# Designing a minibinder against a GyrI-like domain-containing protein

The target was a GyrI-like domain-containing protein from Eubacteriales.

Target sequence: MKYRVVAKEAFSVAGVRTVTEQPGGVWDIIKKDGRMQQMQRDAQGQPVTLGLCFGFDGTGRNDNMVGFVVAEEVPGYAFYTFPPSDWVVLKAEGKISDGVLYKSWQYIHGELIDRQVICQREVPTIEDYQVWNEESDYCRVEIGVAVV

Starting binder sequence: MEALLERYREELAEVYSAELLWHMVRHLWWLARKASGGNLSDADQRAVKDVVAEAYRQYRQRREARRAARALRQ

Predicted structure:
């Protein structure tokens, strides 16, 4: 699989953050609560496509945020600021049913992290859901892993 | 459904990363819903939940075994 290393300045994300066992994570909660349109309005033209993963506890729960890039805190939303960093960026693109997303994570862990090709920084990982079309069985998700 | 779950039961059993396990479980749920035309029966939903619960139980057992082995060496 191909990946890039990209230098990024510090940036911040506002969004909905919770620990959940839902299969779709925080995305399912936002859809169930009917909040997506409000988040899109509050994002003021920024796409609401970022999934930030803060951690997994081994019980099926994951601490996750769905959000959008901001310059400052937004009332009513969780807030997180990434430091300046290099990032490994990998595009998971193709059929959802082929498992391109989880296979991309297998590659990142098995071929990059475990083999010490990269050293993961202790900040959340990012999935940028650029396209997720279940009807056409197509996705394009850009995965970001901050590195030391 | 039955073939899908049998396949994933084997693949999930050896995963040592909580992150990878979570991603594979998320994909299993997606496949199960797709195979059922978007509507999982109660029986199918229970079957998937059982596979997932077993996978996380086995993961926690492997993690505890590693911790216990490490503690004995110290």
């Amino acid at each position: 699989m191909k990946y890039r290393v990209v230098a990024k300045e510090a940036f911040s994300v506002a969004g909905v953050r919770t620990v959940t066992e839902q299969p779709g994570g925080v995305w399912d909660i936002i859809k169930k609560d009917g909040r997506m349109q409000q988040m899109q309005r509050d994002a003021q033209g920024q796409p609401v496509t970022l999934g930030l993963c803060f951690g997994f506890d081994g019980t099926g729960r994951n601490d996750n945020m769905v959000g959008f890039v901001v310059a400052e805190e937004v009332p009513g939303y969780a807030f997180y600021t990434f430091p300046p960093s290099d990032w490994v960026v990998l595009k998971a693109e193709g059929k959802i049913s082929d498992g391109v997303l989880y296979k991309s994570w297998q590659y990142i862990h098995g071929e990059l992290i475990d083999r010490q090709v990269i050293c993961q920084r202790e900040v959340p990982t990012i999935e940028d859901y650029q396209v997720w079309n279940e009807e056409s069985d197509y996705c394009r998700v850009e995965i970001g892993v901050a590195v030391v | 459904m039955e073939a899908l779950l049998e396949r994933y039961r084997e693949e999930l059993a050896e995963v040592y990363s909580a992150e990878l396990l979570w991603h594979m479980v998320r994909h299993l749920w997606w496949l199960a819903r797709k195979a059922s035309g978007g509507n999982l029966s109660d029986a199918d939903q229970r079957a998937v939940k059982d596979v997932v619960a077993e996978a996380y139980r086995q993961y926690r057992q492997r993690r505890e075994a590693r911790r216990a082995a490490r503690a004995l060496r110290q």

All structures and binding changes described here were computed, not measured.

## 1. A18L

The binder's A18, on helix 2, only grazed target F56 and G58. Following A18L, predicted binding was about as strong as before. Leucine settled against both residues, but binder Y56 and Y59 lost touch with target G58, so one contact may simply have displaced others. The starting design stayed.

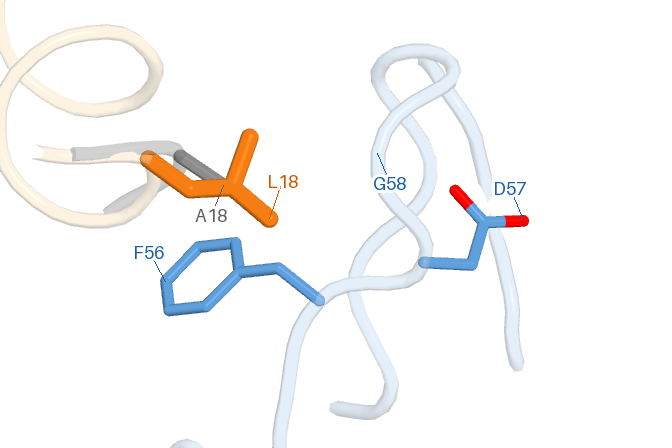
A18L beside target F56, D57 and G58, with the old side chain in gray, the new one in orange and target residues in blue. In every panel, a dashed line is a polar contact in that particular model; the description keeps to bonds found in a majority of the models.

## 2. E19I+L31R

Binder E19 lay against target F56 and W105 and hydrogen-bonded to H109, while binder L31 rested on target S97. Together, the swaps hurt predicted binding and were dropped. I19 touched target F56 and H109 but gave up W105 and the hydrogen bond, and R31 hardly reached target S97. Either loss could have been responsible.

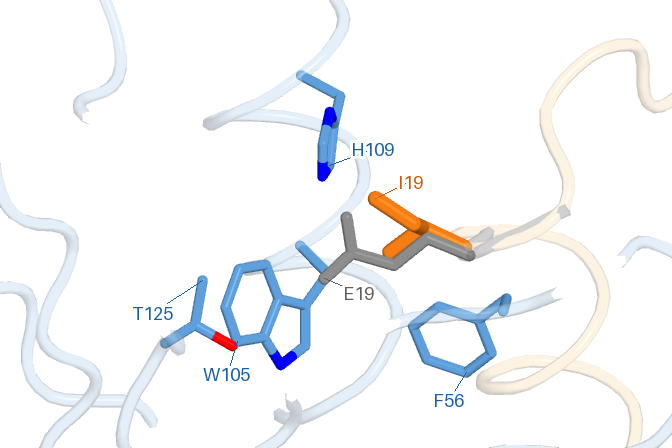
E19I with target F56, W105, H109 and T125.

## 3. W30Y

Further along helix 2, binder W30 sat against target I96, S97 and E134. With W30Y in place, the binder was predicted to outperform the starting design, and the swap was kept. Tyrosine preserved those contacts and added a hydrogen bond to target D137. The site probably suited an aromatic ring carrying a donor that could reach the carboxylate.

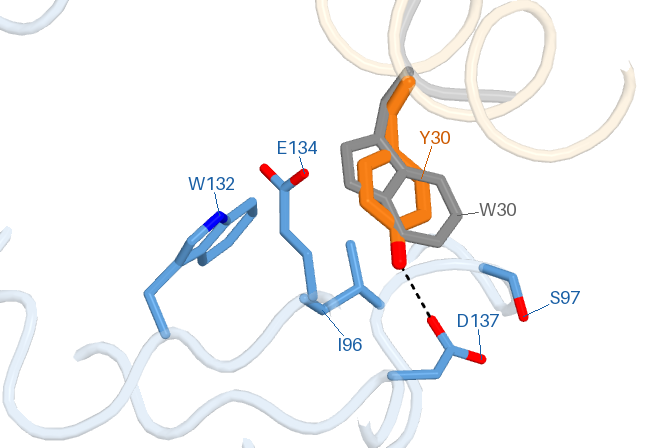
W30Y with target I96, S97, W132, E134 and D137.

## 4. H27Q

Binder H27 touched target S97, G99 and Y102 and hydrogen-bonded to the S97 backbone. Against the best design so far, H27Q was predicted to leave binding essentially unchanged, and it was not kept. Glutamine bonded to the backbone of target I96 and S97 but retained packing only with G99. Polar gains may have offset the loss of the ring.

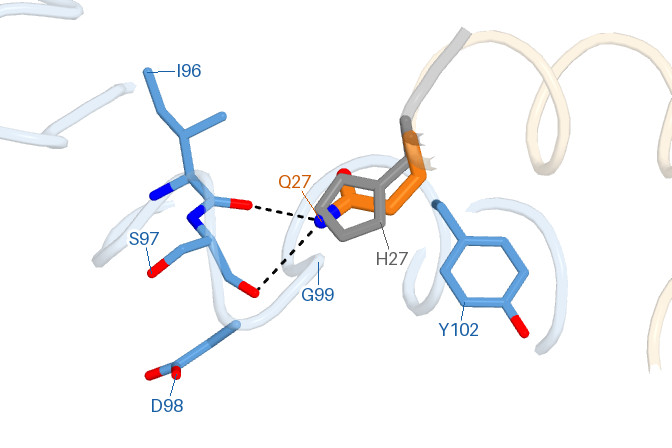
H27Q with target I96, S97, D98, G99 and Y102.

## 5. L20I+W22H+K34R

On binder helix 2, L20 contacted target W105 and Q106, W22 covered target F56 and N62, and K34 bonded to the backbone of target E134. This variant's modelled complex was tighter than that of the best design so far, and all three swaps went forward.

I20 additionally reached target H109, H22 kept target F56 while hydrogen-bonding to N62, and R34 formed a salt bridge with target D137. Target E127 also traded its salt bridge with binder R26 for a hydrogen bond with binder H23. Better polar pairing was a plausible cause, though no single swap could claim the credit.

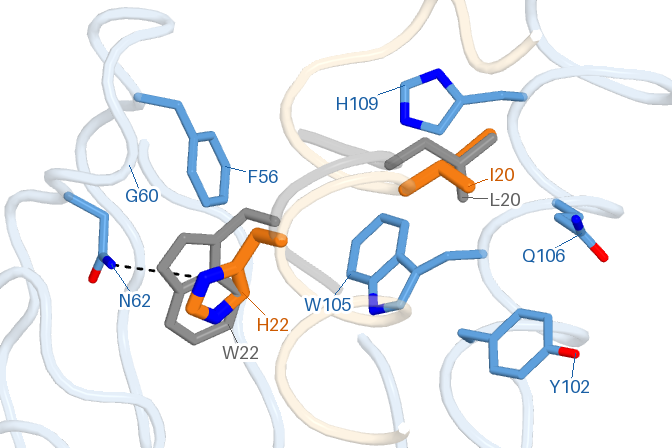
L20I and W22H with target F56, N62, W105, Q106 and H109.

## 6. H27L+R34Y

Binder H27 now bonded to the backbone of target I96, S97 and G99 and leaned on Y102, while binder R34 paired with target D137. For these two swaps, predicted binding worsened sharply, and the variant was discarded. L27 kept the histidine's packing without its hydrogen bonds, and Y34 found no lasting partner. The cost could have come from losing the backbone bonds, the salt bridge or both.

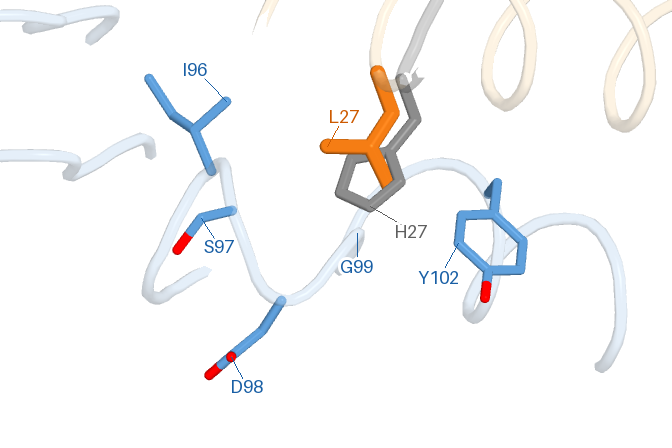
H27L with target I96, S97, D98, G99 and Y102.

## 7. V15I+I20L

V15, in the binder loop before helix 2, had no stable target contact, while binder I20 lay along target W105, Q106 and H109. Following V15I+I20L, the binder was expected to hold about as strongly as before, and neither swap was retained. Both new side chains reached target Y102, and L20 kept the isoleucine's partners. Position 20 seemed to accept either branched hydrophobic residue.

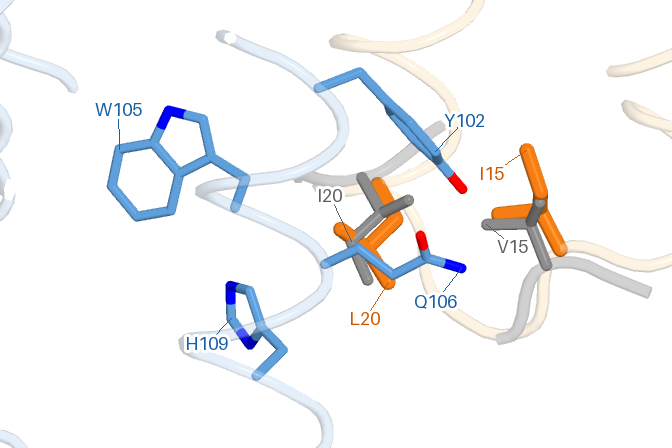
V15I and I20L with target Y102, W105, Q106 and H109.

## 8. Y16F+I20Q

Y16, in the same binder loop, touched and hydrogen-bonded to target D114, and binder I20 sat against target W105, Q106 and H109. This pair hurt predicted binding badly and was dropped. Lacking the hydroxyl, F16 made no persistent contact, while Q20 kept only target Q106. Removing a donor beside an acid and placing an amide beside aromatic rings were both plausible costs.

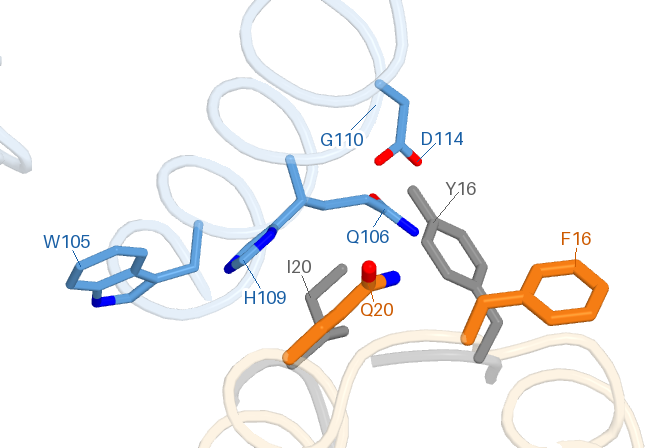
Y16F and I20Q with target W105, Q106, H109, G110 and D114.

## 9. H27L+R63L

Binder H27 held the target backbone around S97, whereas R63, on binder helix 3, merely brushed target D57 and G58. With both leucines in place, the binder roughly matched the best design so far in predicted binding and did not replace it. L27 again lay against target S97, G99 and Y102, and L63 had no regular partner. The histidine's hydrogen bonds therefore looked dispensable, making R34Y the likelier culprit in variant 6.

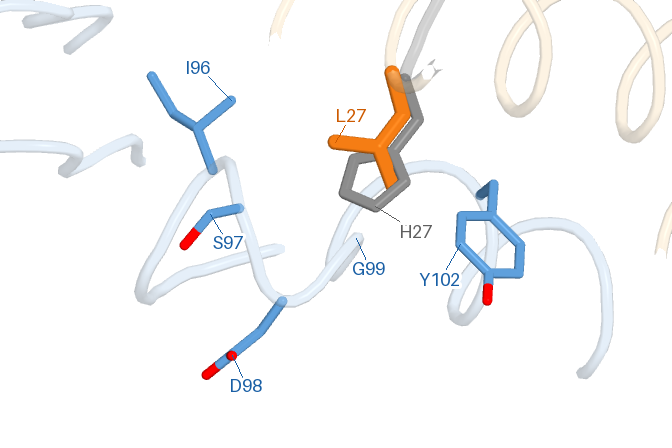
H27L beside target I96, S97, D98, G99 and Y102.

## 10. R26V+Y30M+R60D

Binder R26 touched target P23 and hydrogen-bonded to Y129, binder Y30 bonded to target D137, and binder R60 bonded to the backbone of target G58. Against the best design so far, this variant was predicted to be a far poorer binder, and it was set aside.

V26 kept target P23, M30 kept target I96 and S97, and D60 scarcely met target G58. Each position had lost its hydrogen bond, which probably contributed, although their shares could not be separated.

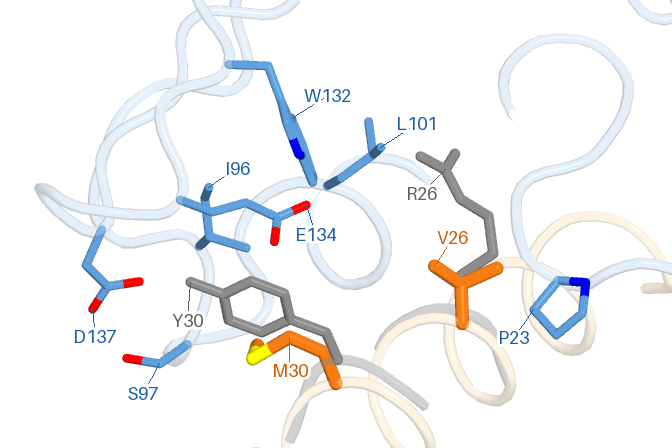
R26V and Y30M with target P23, I96, S97, E134 and D137.

## 11. Y8L+I20W+L31Y

Y8, on binder helix 1, skimmed target Y102. Binder I20 fitted against target W105, Q106 and H109, and binder L31 against target S97. The variant's complex was computed to be far weaker than that of the best design so far, and it was not kept. The binder could not be placed reliably, so there were no new contacts to interpret. Crowding by the larger rings at 20 or 31 was only a guess.

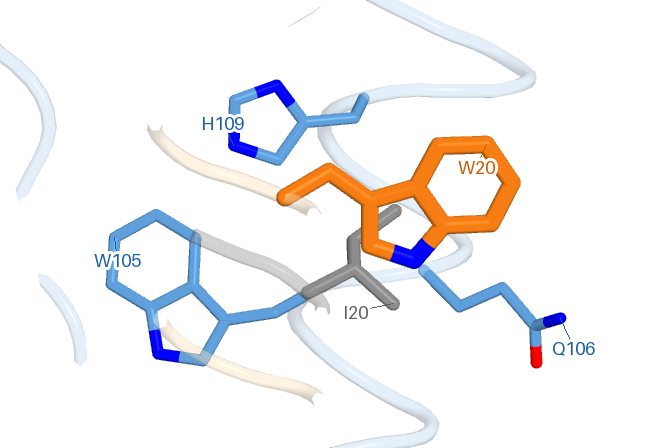
I20W with target W105, Q106 and H109.

## 12. E19S+H23A

Binder E19 contacted target F56 and W105 and hydrogen-bonded to H109 and T125. One turn along, binder H23 nestled among target L101, Y102 and W105, bonding to W105 and E127. Here predicted binding fell steeply, and both swaps were dropped. S19 retained only target W105, and A23 only target L101 and Y102. The short side chains apparently could not span the distance to the polar partners.

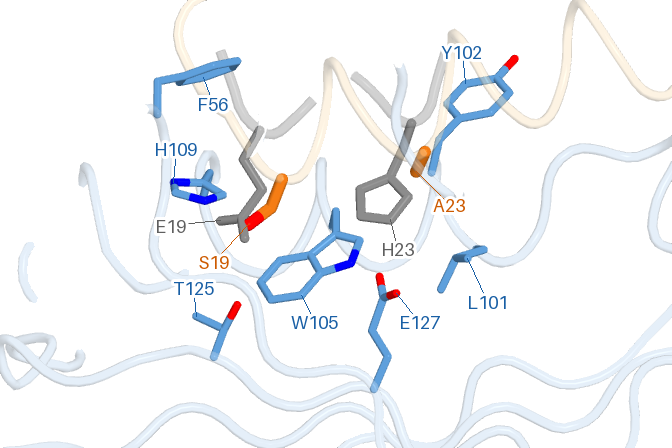
E19S and H23A with target F56, L101, Y102, W105, H109, T125 and E127.

## 13. K49E

K49, on binder helix 3, made no sustained contact with the target. Following K49E, modelled binding was about as strong as before, and lysine stayed. Glutamate found no partner either, so the charge reversal was presumably too remote to matter.

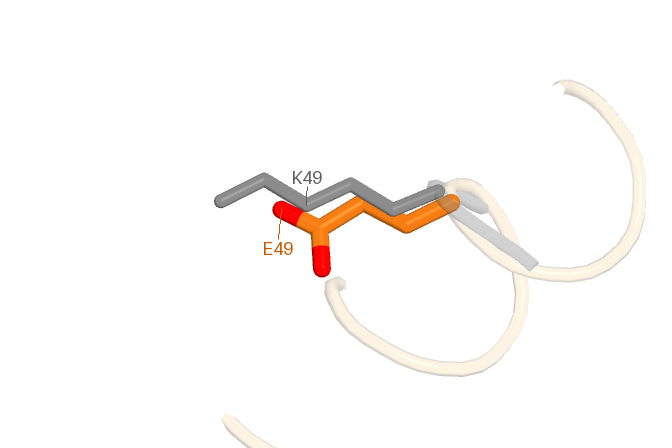
K49E, with no target residue near enough to be drawn.

## 14. M24G+H27L

Binder M24 and H27 both leaned on target Y102, with H27 also bonding to the target backbone around S97. This pair helped predicted binding and became the best design so far.

G24 hardly touched target Y102, while L27 lay against target S97, G99 and Y102. That tyrosine gained a hydrogen bond with E11 on binder helix 1 and a contact with binder I20, so removing the methionine may have made room for it. Since H27L had brought no gain in variant 9, M24G looked important, but it was never tried alone.

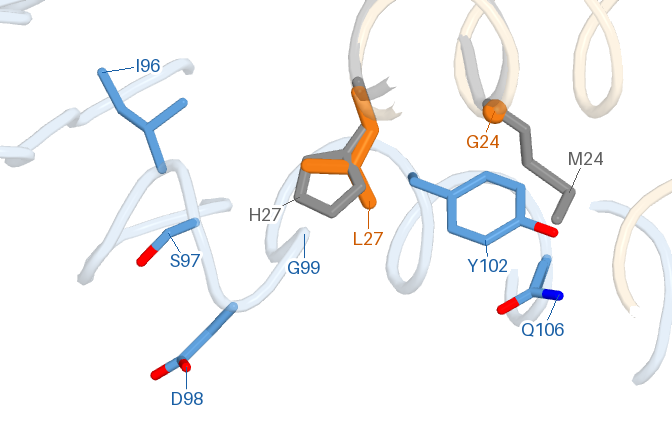
M24G and H27L with target S97, G99, Y102 and Q106.

## 15. Y16H

Binder Y16 rested on target D114 and hydrogen-bonded to both D114 and the G110 backbone. With Y16H in place, the binder was predicted to be about level with the best design so far, and tyrosine stayed. Histidine kept only the bond to target D114. That may have been the interaction that counted, consistent with its loss in variant 8, although I20Q confounded that comparison.

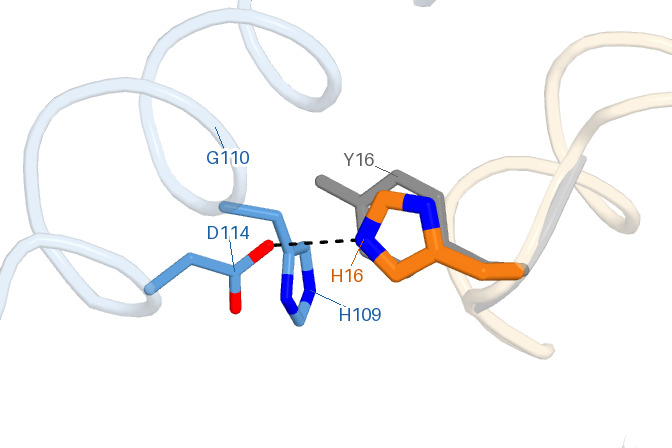
Y16H with target H109, G110 and D114.

## 16. Y30H

Binder Y30 lay across target I96, S97 and E134 and bonded to D137. Against the best design so far, Y30H left expected binding much the same and was not adopted. Histidine preserved these contacts, and both it and binder R34 gained hydrogen bonds to target S97. A smaller ring apparently served equally well when it still reached target D137.

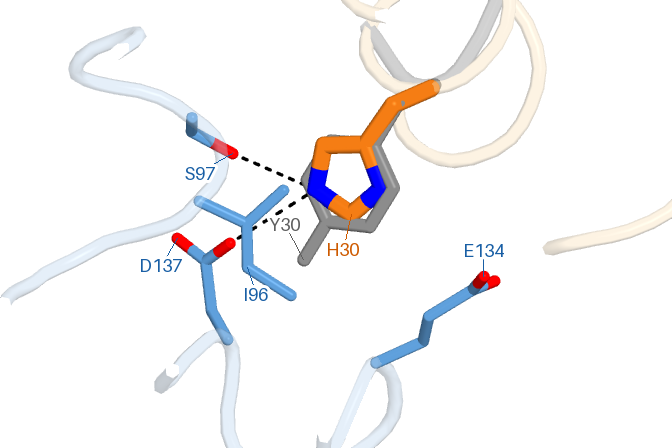
Y30H with target I96, S97, E134 and D137.

## 17. Y56N

Y56, on binder helix 3, covered the target loop at G58, T59 and G60. The Y56N complex was modelled as about equally tight, so the best design so far stood. Asparagine only skirted target T59 and G60, and binder R60 lost its bond to the target G58 backbone. This patch seemed to contribute little, hinting that variant 10 had suffered mainly at position 26 or 30.

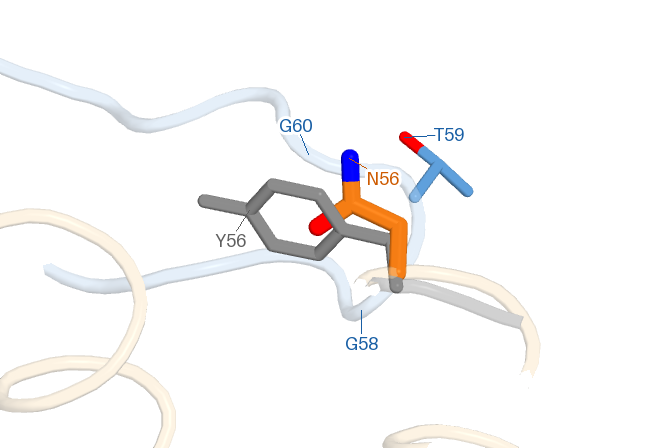
Y56N with target G58, T59 and G60.

## 18. R33K

R33, on binder helix 2, formed a salt bridge with target E134. For R33K, predicted binding held roughly steady, and arginine stayed. Lysine made only glancing contact with target E134, so the bridge was probably worth little, as is common for ion pairs that compete with water.

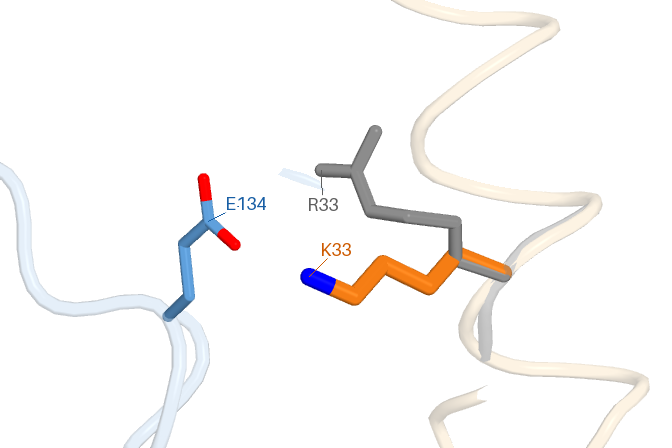
R33K with target E134.

## The best design and what the predictions favor

The best design overall was variant 14, carrying L20I+W22H+M24G+H27L+W30Y+K34R. It was predicted to bind far better than the start, with a confidently modelled interface.

Final binder sequence: MEALLERYREELAEVYSAEILHHGVRLLWYLARRASGGNLSDADQRAVKDVVAEAYRQYRQRREARRAARALRQ

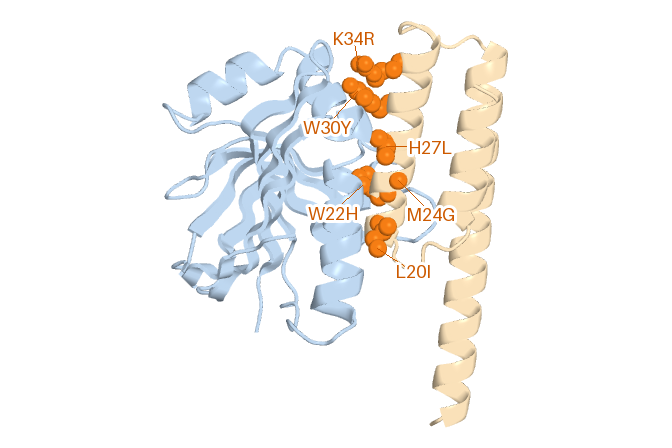
The final complex, with the target in pale blue, the binder in pale orange and side chains that differ from the start as orange spheres.

The predictions favor an interface carried by binder helix 2. At one end, they favor E19 and H23, polar side chains long enough to bond to target H109, T125 and E127 while lying against W105. Beside them, binder position 20 suits isoleucine or leucine, and loop position 16 a donor for target D114. Facing target Y102, they favor binder G24 together with L27.

At the other end, target D137 appears to be the partner to satisfy, with a hydrogen-bonding ring such as tyrosine or histidine at binder position 30 and, probably, arginine at 34. Binder H22 and R26 are reasonable to keep, though both were tested only in combinations. Binder positions 18, 33, 49 and 56 each tolerated the swap tried.

The warnings all come from combined swaps. On the binder, the predictions argue against shortening 19 and 23, stripping the hydrogen-bonding groups from 16, 19, 26 or 30, putting a polar or bulky residue at 20, replacing L31 with a larger side chain, and giving up the positive charge at 34.